The site to be covered on this anti-sigma factor antagonist from Planctomycetales is chemically mixed. Its largely helical surface sets leucine, isoleucine and valine beside small hydroxyl groups and several aspartates, so a binder has to meet greasy, polar and charged groups at close quarters. The binder here is a helical miniprotein of 74 residues. All structures and outcomes that follow are model-based predictions, and none has been checked by experiment.

Target sequence, possibly one domain of the full protein: MFQKTCQGTVHIISGSDAITSKSADELNAFLDECLSKGQPRIVLNLEQIPLLDSAGLTLLLDTSDRCAQRGGLLQLASPNSLCSDILRATGVGDSFEVFDNVTDAVRSFAR

Starting binder sequence: MNAEEAYEVFSDVIKLIAEMKESGKISEELAEELSSEGEELFDNVYEGLKTGKNLEKSVRKFRTFEKYVELLQN

At the start, the binder's third helix supplies most of the interface. Its Lys57, Arg60 and Lys61 face the target stretch from Thr58 to Asp65, with Arg60 also reaching Ser95. Further along, Thr64 rests on target Leu57 and Val92, Lys67 on Thr90, Tyr68 on Asp53 and Ser54, and Leu71 on Ile86 and Ala89. From the second helix, Glu37 hydrogen-bonds to target Ser54. This design is the current lead until a variant outranks it.

The variant with L30K, E37Y and Y68I ranks far worse. No reliable binding pose emerges, so its contacts cannot be read. It alters both the hydrogen-bond partner of target Ser54 and the ring lying against that serine, while binder Leu30 had no steady contact to lose.

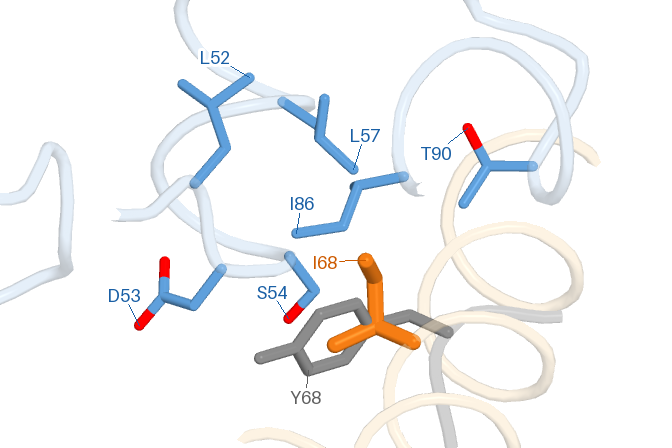
Y68I near target Asp53, Ser54 and Ile86, with the old side chain in gray, the new one in orange and target residues in blue. Dashes in these pictures mark polar contacts in a single prediction; the text goes by what most predictions agree on, which may be fewer bonds.

With E37K, K61M and L71K, computed binding goes down sharply and the placement of the binder becomes uncertain. Methionine cannot keep the salt bridge from binder Lys61 to target Asp62, and lysine brings charge to where leucine met target Ile86 and Ala89. Either could contribute, as could the charge reversal at binder position 37.

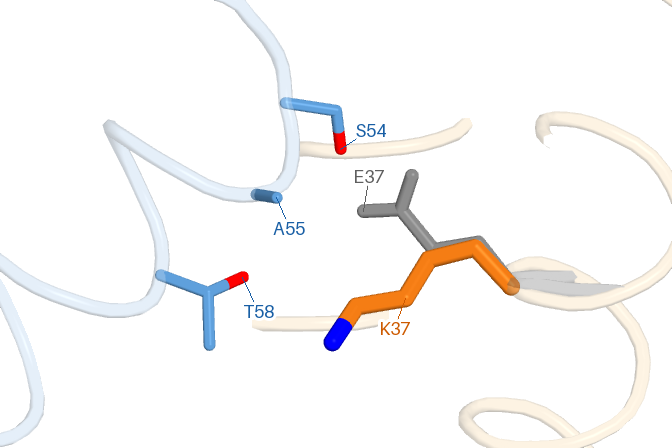
E37K, laid onto the earlier pose, beside target Ser54, Ala55 and Thr58.

Combining E37Q, R60M and K61H is predicted to be harmful. Binder Gln37 only grazes target Ser54 and Ala55. Met60 stays on target Leu61 but gives up the hydrogen bond to Ser95, and His61 lies against target Thr58 and Leu61 without bridging to Asp62. Binder Lys57 takes over that salt bridge, apparently without making up for the polar contacts lost.

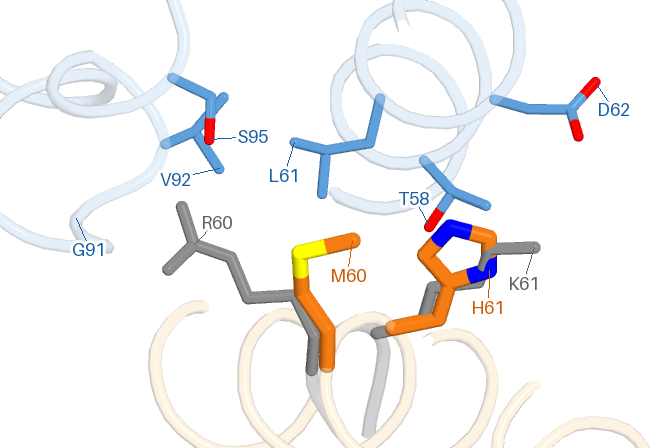
K61H and R60M among target Thr58, Leu61, Asp62 and Ser95.

E37D, K67E and Y68N together are far inferior by the score, and the model finds no dependable pose. Two side chains that met target Ser54 become smaller, and the lysine on target Thr90 turns acidic. Added negative charge may be unwelcome on this aspartate-rich surface, though the effects cannot be separated.

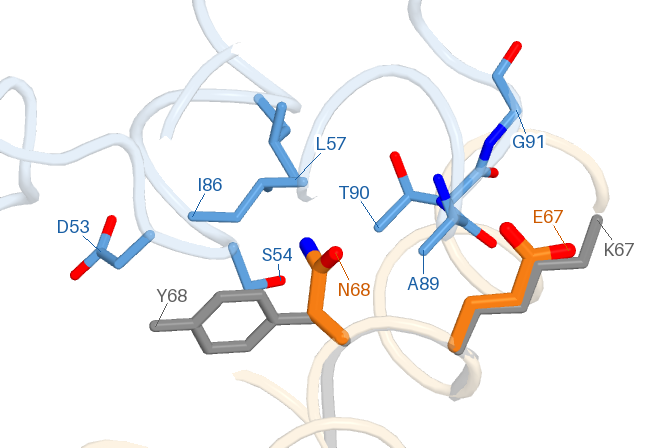
Y68N and K67E, laid onto the earlier pose, near target Asp53, Ser54 and Thr90.

The single replacement L71F is expected to enhance affinity. Leucine, near the end of the binder's third helix, reached target Ile86 and Ala89. Phenylalanine keeps both and extends to Leu82 and Asp85, which suggests that the broad ring covers a mostly nonpolar patch that leucine only partly filled. This variant becomes the current lead. In it, binder Tyr68 also touches target Ile86, Arg60 pairs with target Asp65, and Thr64 rests on target Leu57 alone.

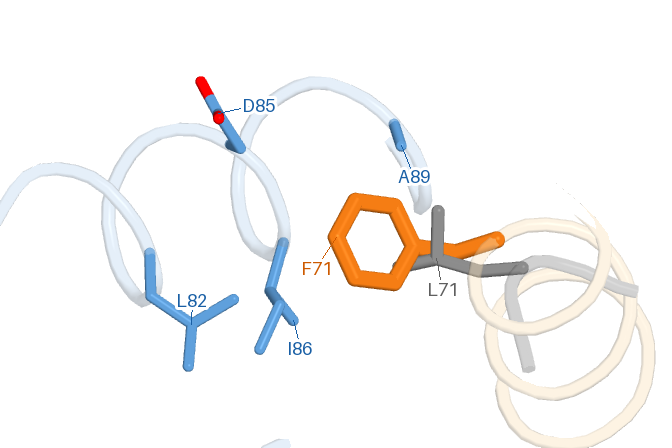
L71F against target Leu82, Asp85, Ile86 and Ala89.

A variant carrying E37Q, R60W and K67N ranks much worse, with no trustworthy arrangement of the two chains. Tryptophan is bulky and cannot reproduce the arginine's salt bridge to target Asp65. Asparagine lacks the long chain that lysine laid on target Thr90, and the hydrogen bond to Ser54 may suffer as well.

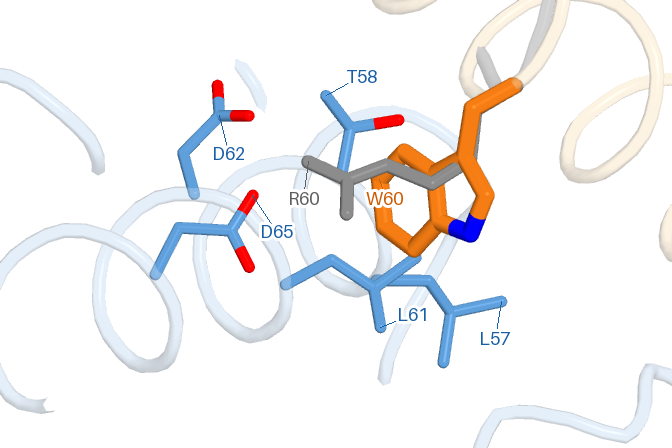
R60W, laid onto the earlier pose, near target Leu61, Asp62 and Asp65.

For E37M with F65M, computed binding goes down. Binder Met37 sits against target Ser54 and Ala55 but forms no hydrogen bond, and binder Tyr68 gains contact with target Thr90. Binder position 65 merely brushes Ser54 before and after. The missing hydrogen bond is a plausible cause, although removing the phenylalanine could also disturb the binder's own packing.

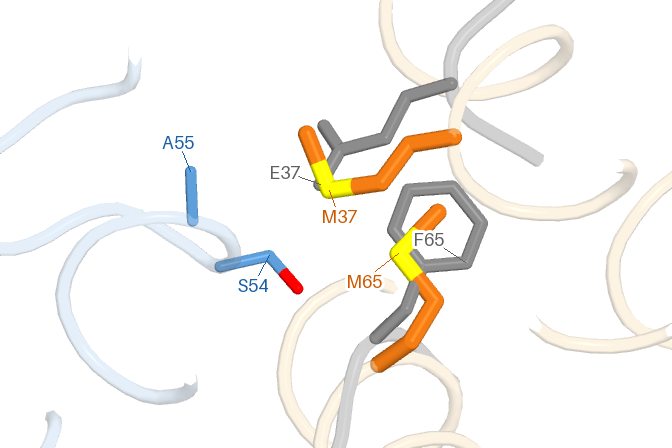
E37M and F65M beside target Ser54 and Ala55.

The set E37T, T64W and Y68S is predicted to be very harmful. The complex has no well-defined pose. A large ring replaces the small threonine on target Leu57, while the tyrosine spanning target Asp53, Ser54 and Ile86 shrinks to serine. Crowding at one spot and a gap at the next are both possible.

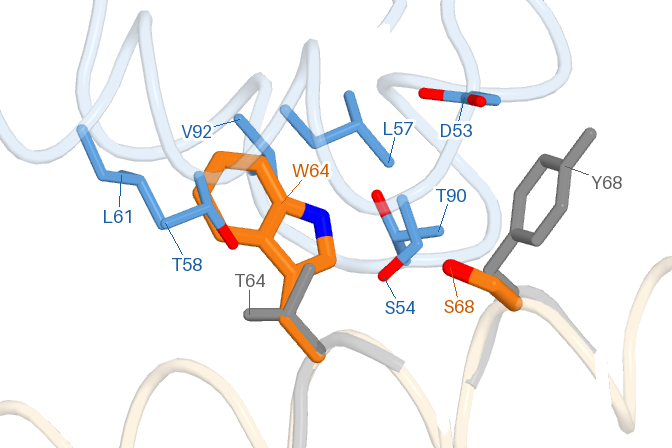
T64W and Y68S, laid onto the earlier pose, near target Ser54, Leu57 and Val92.

E37Q, K61E and F71R are expected to reduce affinity greatly. Binder Arg71 forms a salt bridge with target Asp85 and keeps Ala89, but lets go of Leu82 and Ile86. Binder Glu61 still lies on target Thr58, now with its negative charge close to Asp62, and Gln37 scarcely reaches Ser54. The new ion pair does not rescue a variant that also brings repulsion and loses nonpolar contact.

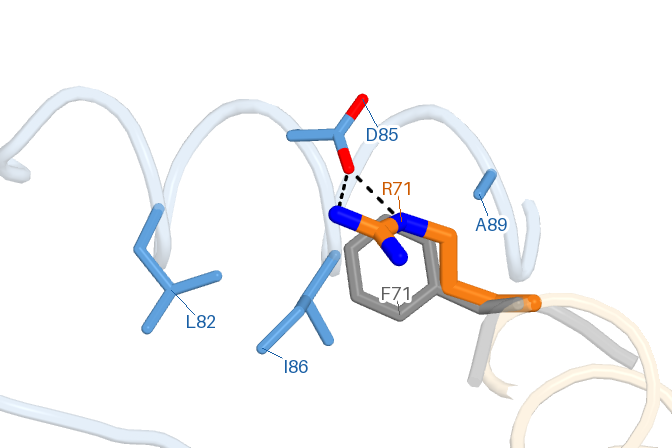
F71R beside target Leu82, Asp85, Ile86 and Ala89.

Pairing K67Q with F71K gives a variant that ranks far worse. Binder Gln67 rests on target Thr90 just as lysine did. Lys71 touches target Asp85 and Ala89, with no salt bridge, and leaves Leu82 and Ile86. The contacts point to the lost ring as the likelier cause, though the charge removed at position 67 may count too.

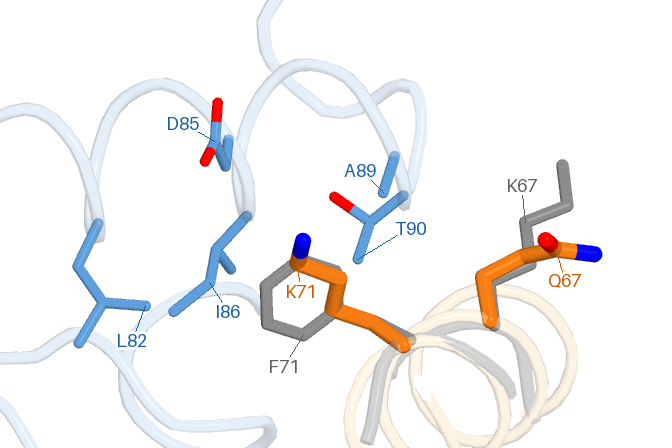
F71K and K67Q near target Asp85, Ile86, Ala89 and Thr90.

With Y68Q and F71Y, the design is much inferior by the score and cannot be placed on the target with confidence. Glutamine removes the ring that lay across target Asp53, Ser54 and Ile86. Tyrosine keeps a ring at binder position 71 but adds a hydroxyl, and this pair cannot tell us whether that alone would be tolerated.

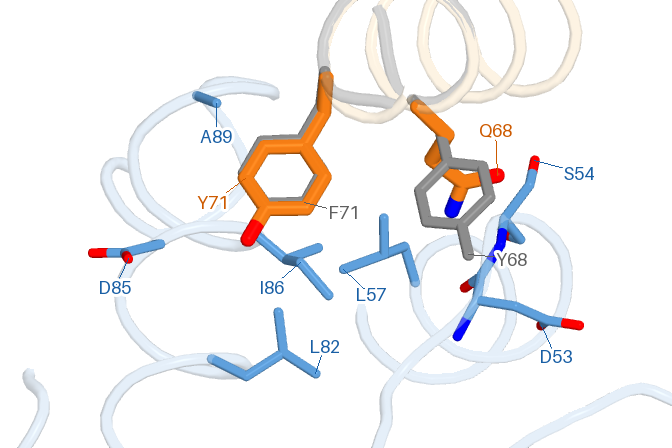
Y68Q and F71Y, laid onto the earlier pose, near target Ser54, Leu82 and Ile86.

F71I on its own ranks worse. Isoleucine retains only target Ala89, dropping Leu82, Asp85 and Ile86, and binder Tyr68 loses its hold on Ile86 too. Since isoleucine is also hydrophobic, greasiness seems insufficient here. The reach and flat shape of phenylalanine probably matter, perhaps also in positioning the neighboring tyrosine.

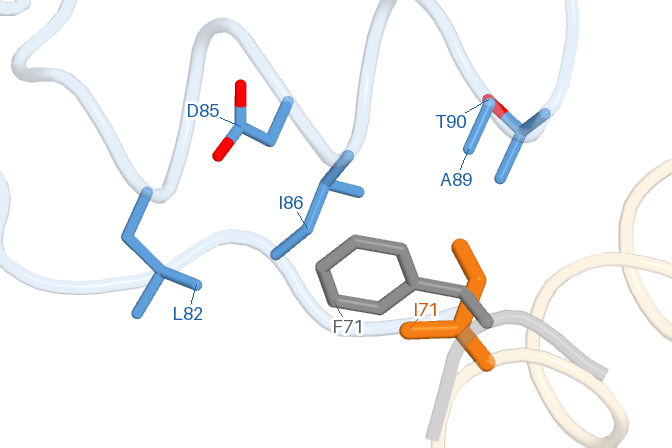
F71I near target Leu82, Asp85, Ile86 and Ala89.

Computed binding goes up with E33D and T64V. Binder position 33 has no lasting target contact in either form. Valine is about the size of threonine, with a methyl in place of the hydroxyl, and it touches target Val92 as well as Leu57. A better match to these nonpolar residues is the natural reading, though neither replacement is tried alone. Both are carried forward in the current lead.

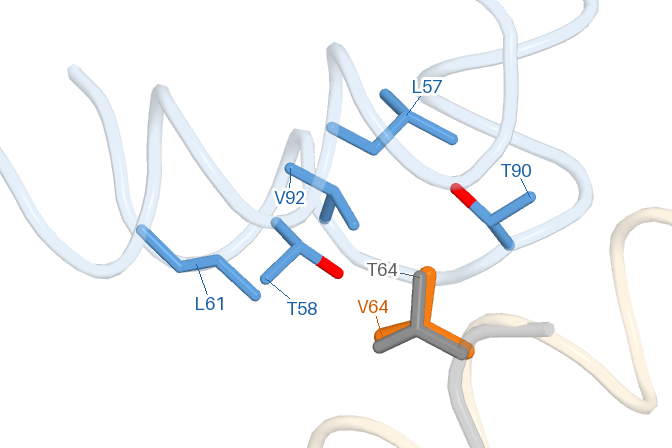
T64V beside target Leu57 and Val92.

The combination E37M, V64I and Y68W is predicted to be strongly harmful. Binder Ile64 keeps target Leu57 and Val92 and adds Ser54. Trp68 hydrogen-bonds to the backbone of target Leu52 and stays on Asp53 and Ser54, exchanging Ile86 for Thr90. Met37 loses the hydrogen bond to Ser54 and hardly meets it. The larger side chains may fit less comfortably despite their new contacts, but the contacts alone do not explain so large a drop.

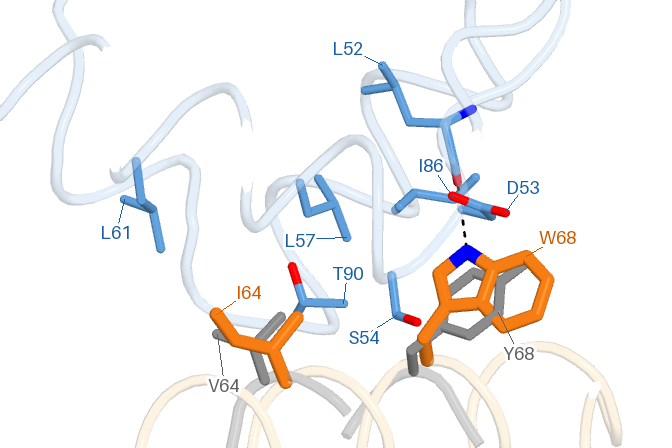
Y68W and V64I among target Leu52, Asp53, Ser54 and Leu57.

R60K, K67E and Y68K make a variant that ranks far worse. The binder adopts a different pose, in which none of the replaced positions holds a steady target contact. The arginine's contacts with target Leu61 and Asp65 are gone, as are the lysine's with Thr90 and the tyrosine's with Asp53, Ser54 and Ile86.

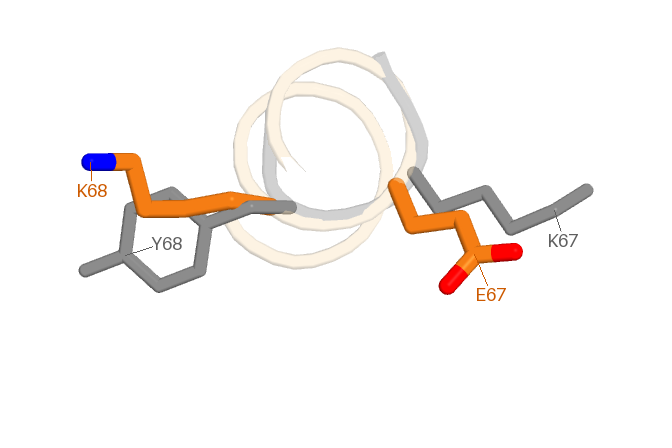
Y68K and K67E, with the old binder laid onto the new pose and no target residue close enough to draw.

M20L, L30E and E37H together are superior by the score, and all three enter the current lead. Binder His37 keeps the hydrogen bond to target Ser54, adds one to Thr58, and lies against Ser54 and Ala55. Its ring can both donate and accept hydrogen bonds, which should suit these hydroxyls. Binder positions 20 and 30 stay clear of the target, though indirect effects remain possible.

Contacts elsewhere shift as well. Binder Glu29 gains a salt bridge to target Lys22, and Lys57 takes over target Asp65 from Arg60, which now hydrogen-bonds to target Ser95. Binder Lys61 comes off target Thr58. The gain therefore cannot be assigned to the histidine alone.

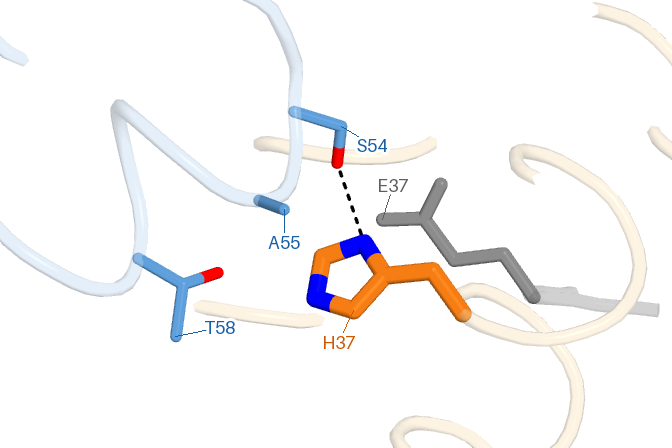
E37H beside target Ser54, Ala55 and Thr58.

The replacements H37N, K57A and Y68V are expected to reduce affinity substantially. Binder Asn37 makes only glancing contact with target Ser54, Ala57 cannot bridge to target Asp65, and Val68 keeps Ser54 while losing Asp53 and Ile86. Binder Lys61 returns to target Thr58, which seems small compensation for shortening three interface side chains.

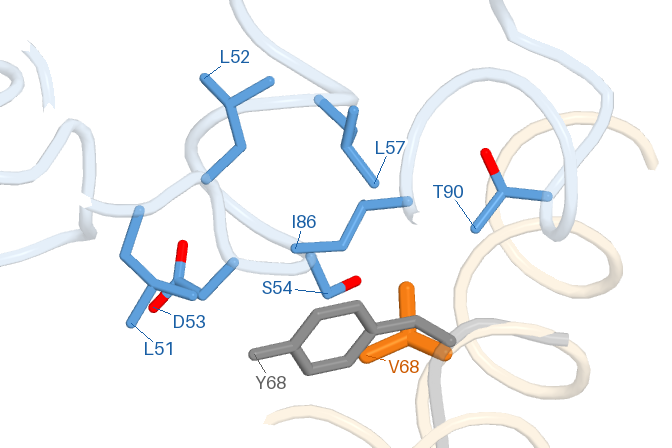
Y68V near target Asp53, Ser54, Leu57 and Ile86.

With H37L, K57I and Y68K, computed binding goes down steeply and no convincing pose is found. Leucine cannot supply the histidine's hydrogen bonds to target Ser54 and Thr58, isoleucine cannot pair with target Asp65, and a flexible charged chain replaces the tyrosine ring. Any of these could be responsible.

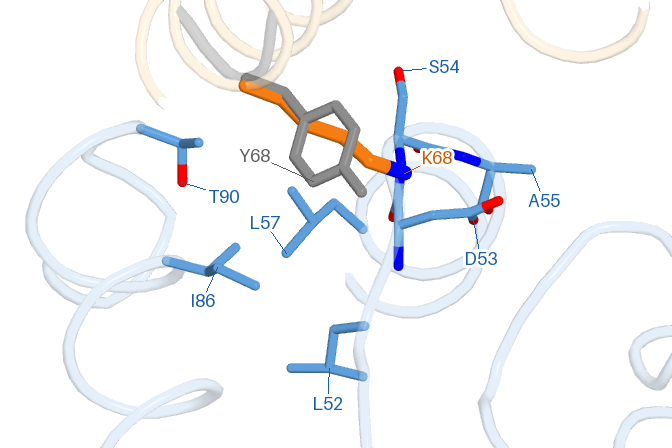
Y68K, laid onto the earlier pose, near target Asp53, Ser54 and Ile86.

The best design overall carries M20L, L30E, E33D, E37H, T64V and L71F. It ranks far better than the starting binder, and its interface is predicted with confidence.

Final binder sequence: MNAEEAYEVFSDVIKLIAELKESGKISEEEAEDLSSHGEELFDNVYEGLKTGKNLEKSVRKFRVFEKYVEFLQN

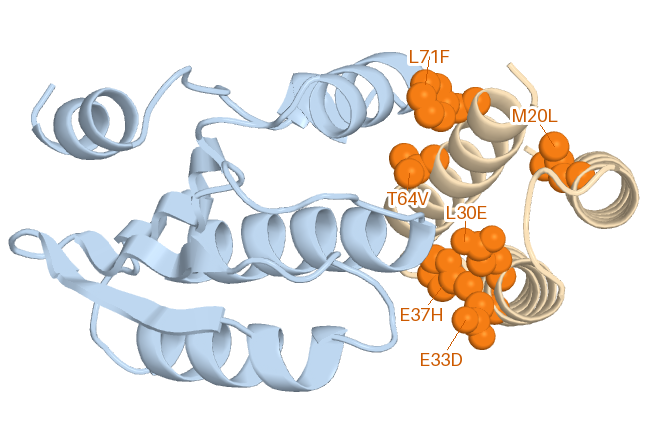
The whole final complex, with the target in pale blue, the binder in pale orange and side chains that differ from the start as orange spheres.

For this target, the predictions favor a helix that lays nonpolar and aromatic side chains along the site, flanked by polar partners. The clearest preference is for phenylalanine at binder position 71, covering target Leu82, Asp85, Ile86 and Ala89, where it outranks both leucine and isoleucine. Position 68 does best as tyrosine across target Asp53, Ser54 and Ile86. Every variant replacing it falls far behind, although always with other changes present. Position 64 appears to suit a compact nonpolar residue such as valine against target Leu57 and Val92, with the chain of Lys67 resting on target Thr90.

Around these, the predictions favor a hydrogen-bonding residue at binder position 37, with histidine reaching both target Ser54 and Thr58. Binder Lys57 and Lys61 answer target Asp65 and Asp62, Arg60 reaches target Ser95, and Glu29 pairs with target Lys22. Judging mostly from combined replacements, the things to avoid are charged residues at binder positions 68 and 71, acidic ones at 61 and 67, extra bulk at 64, and any change at 37 that gives up the hydrogen bond to target Ser54.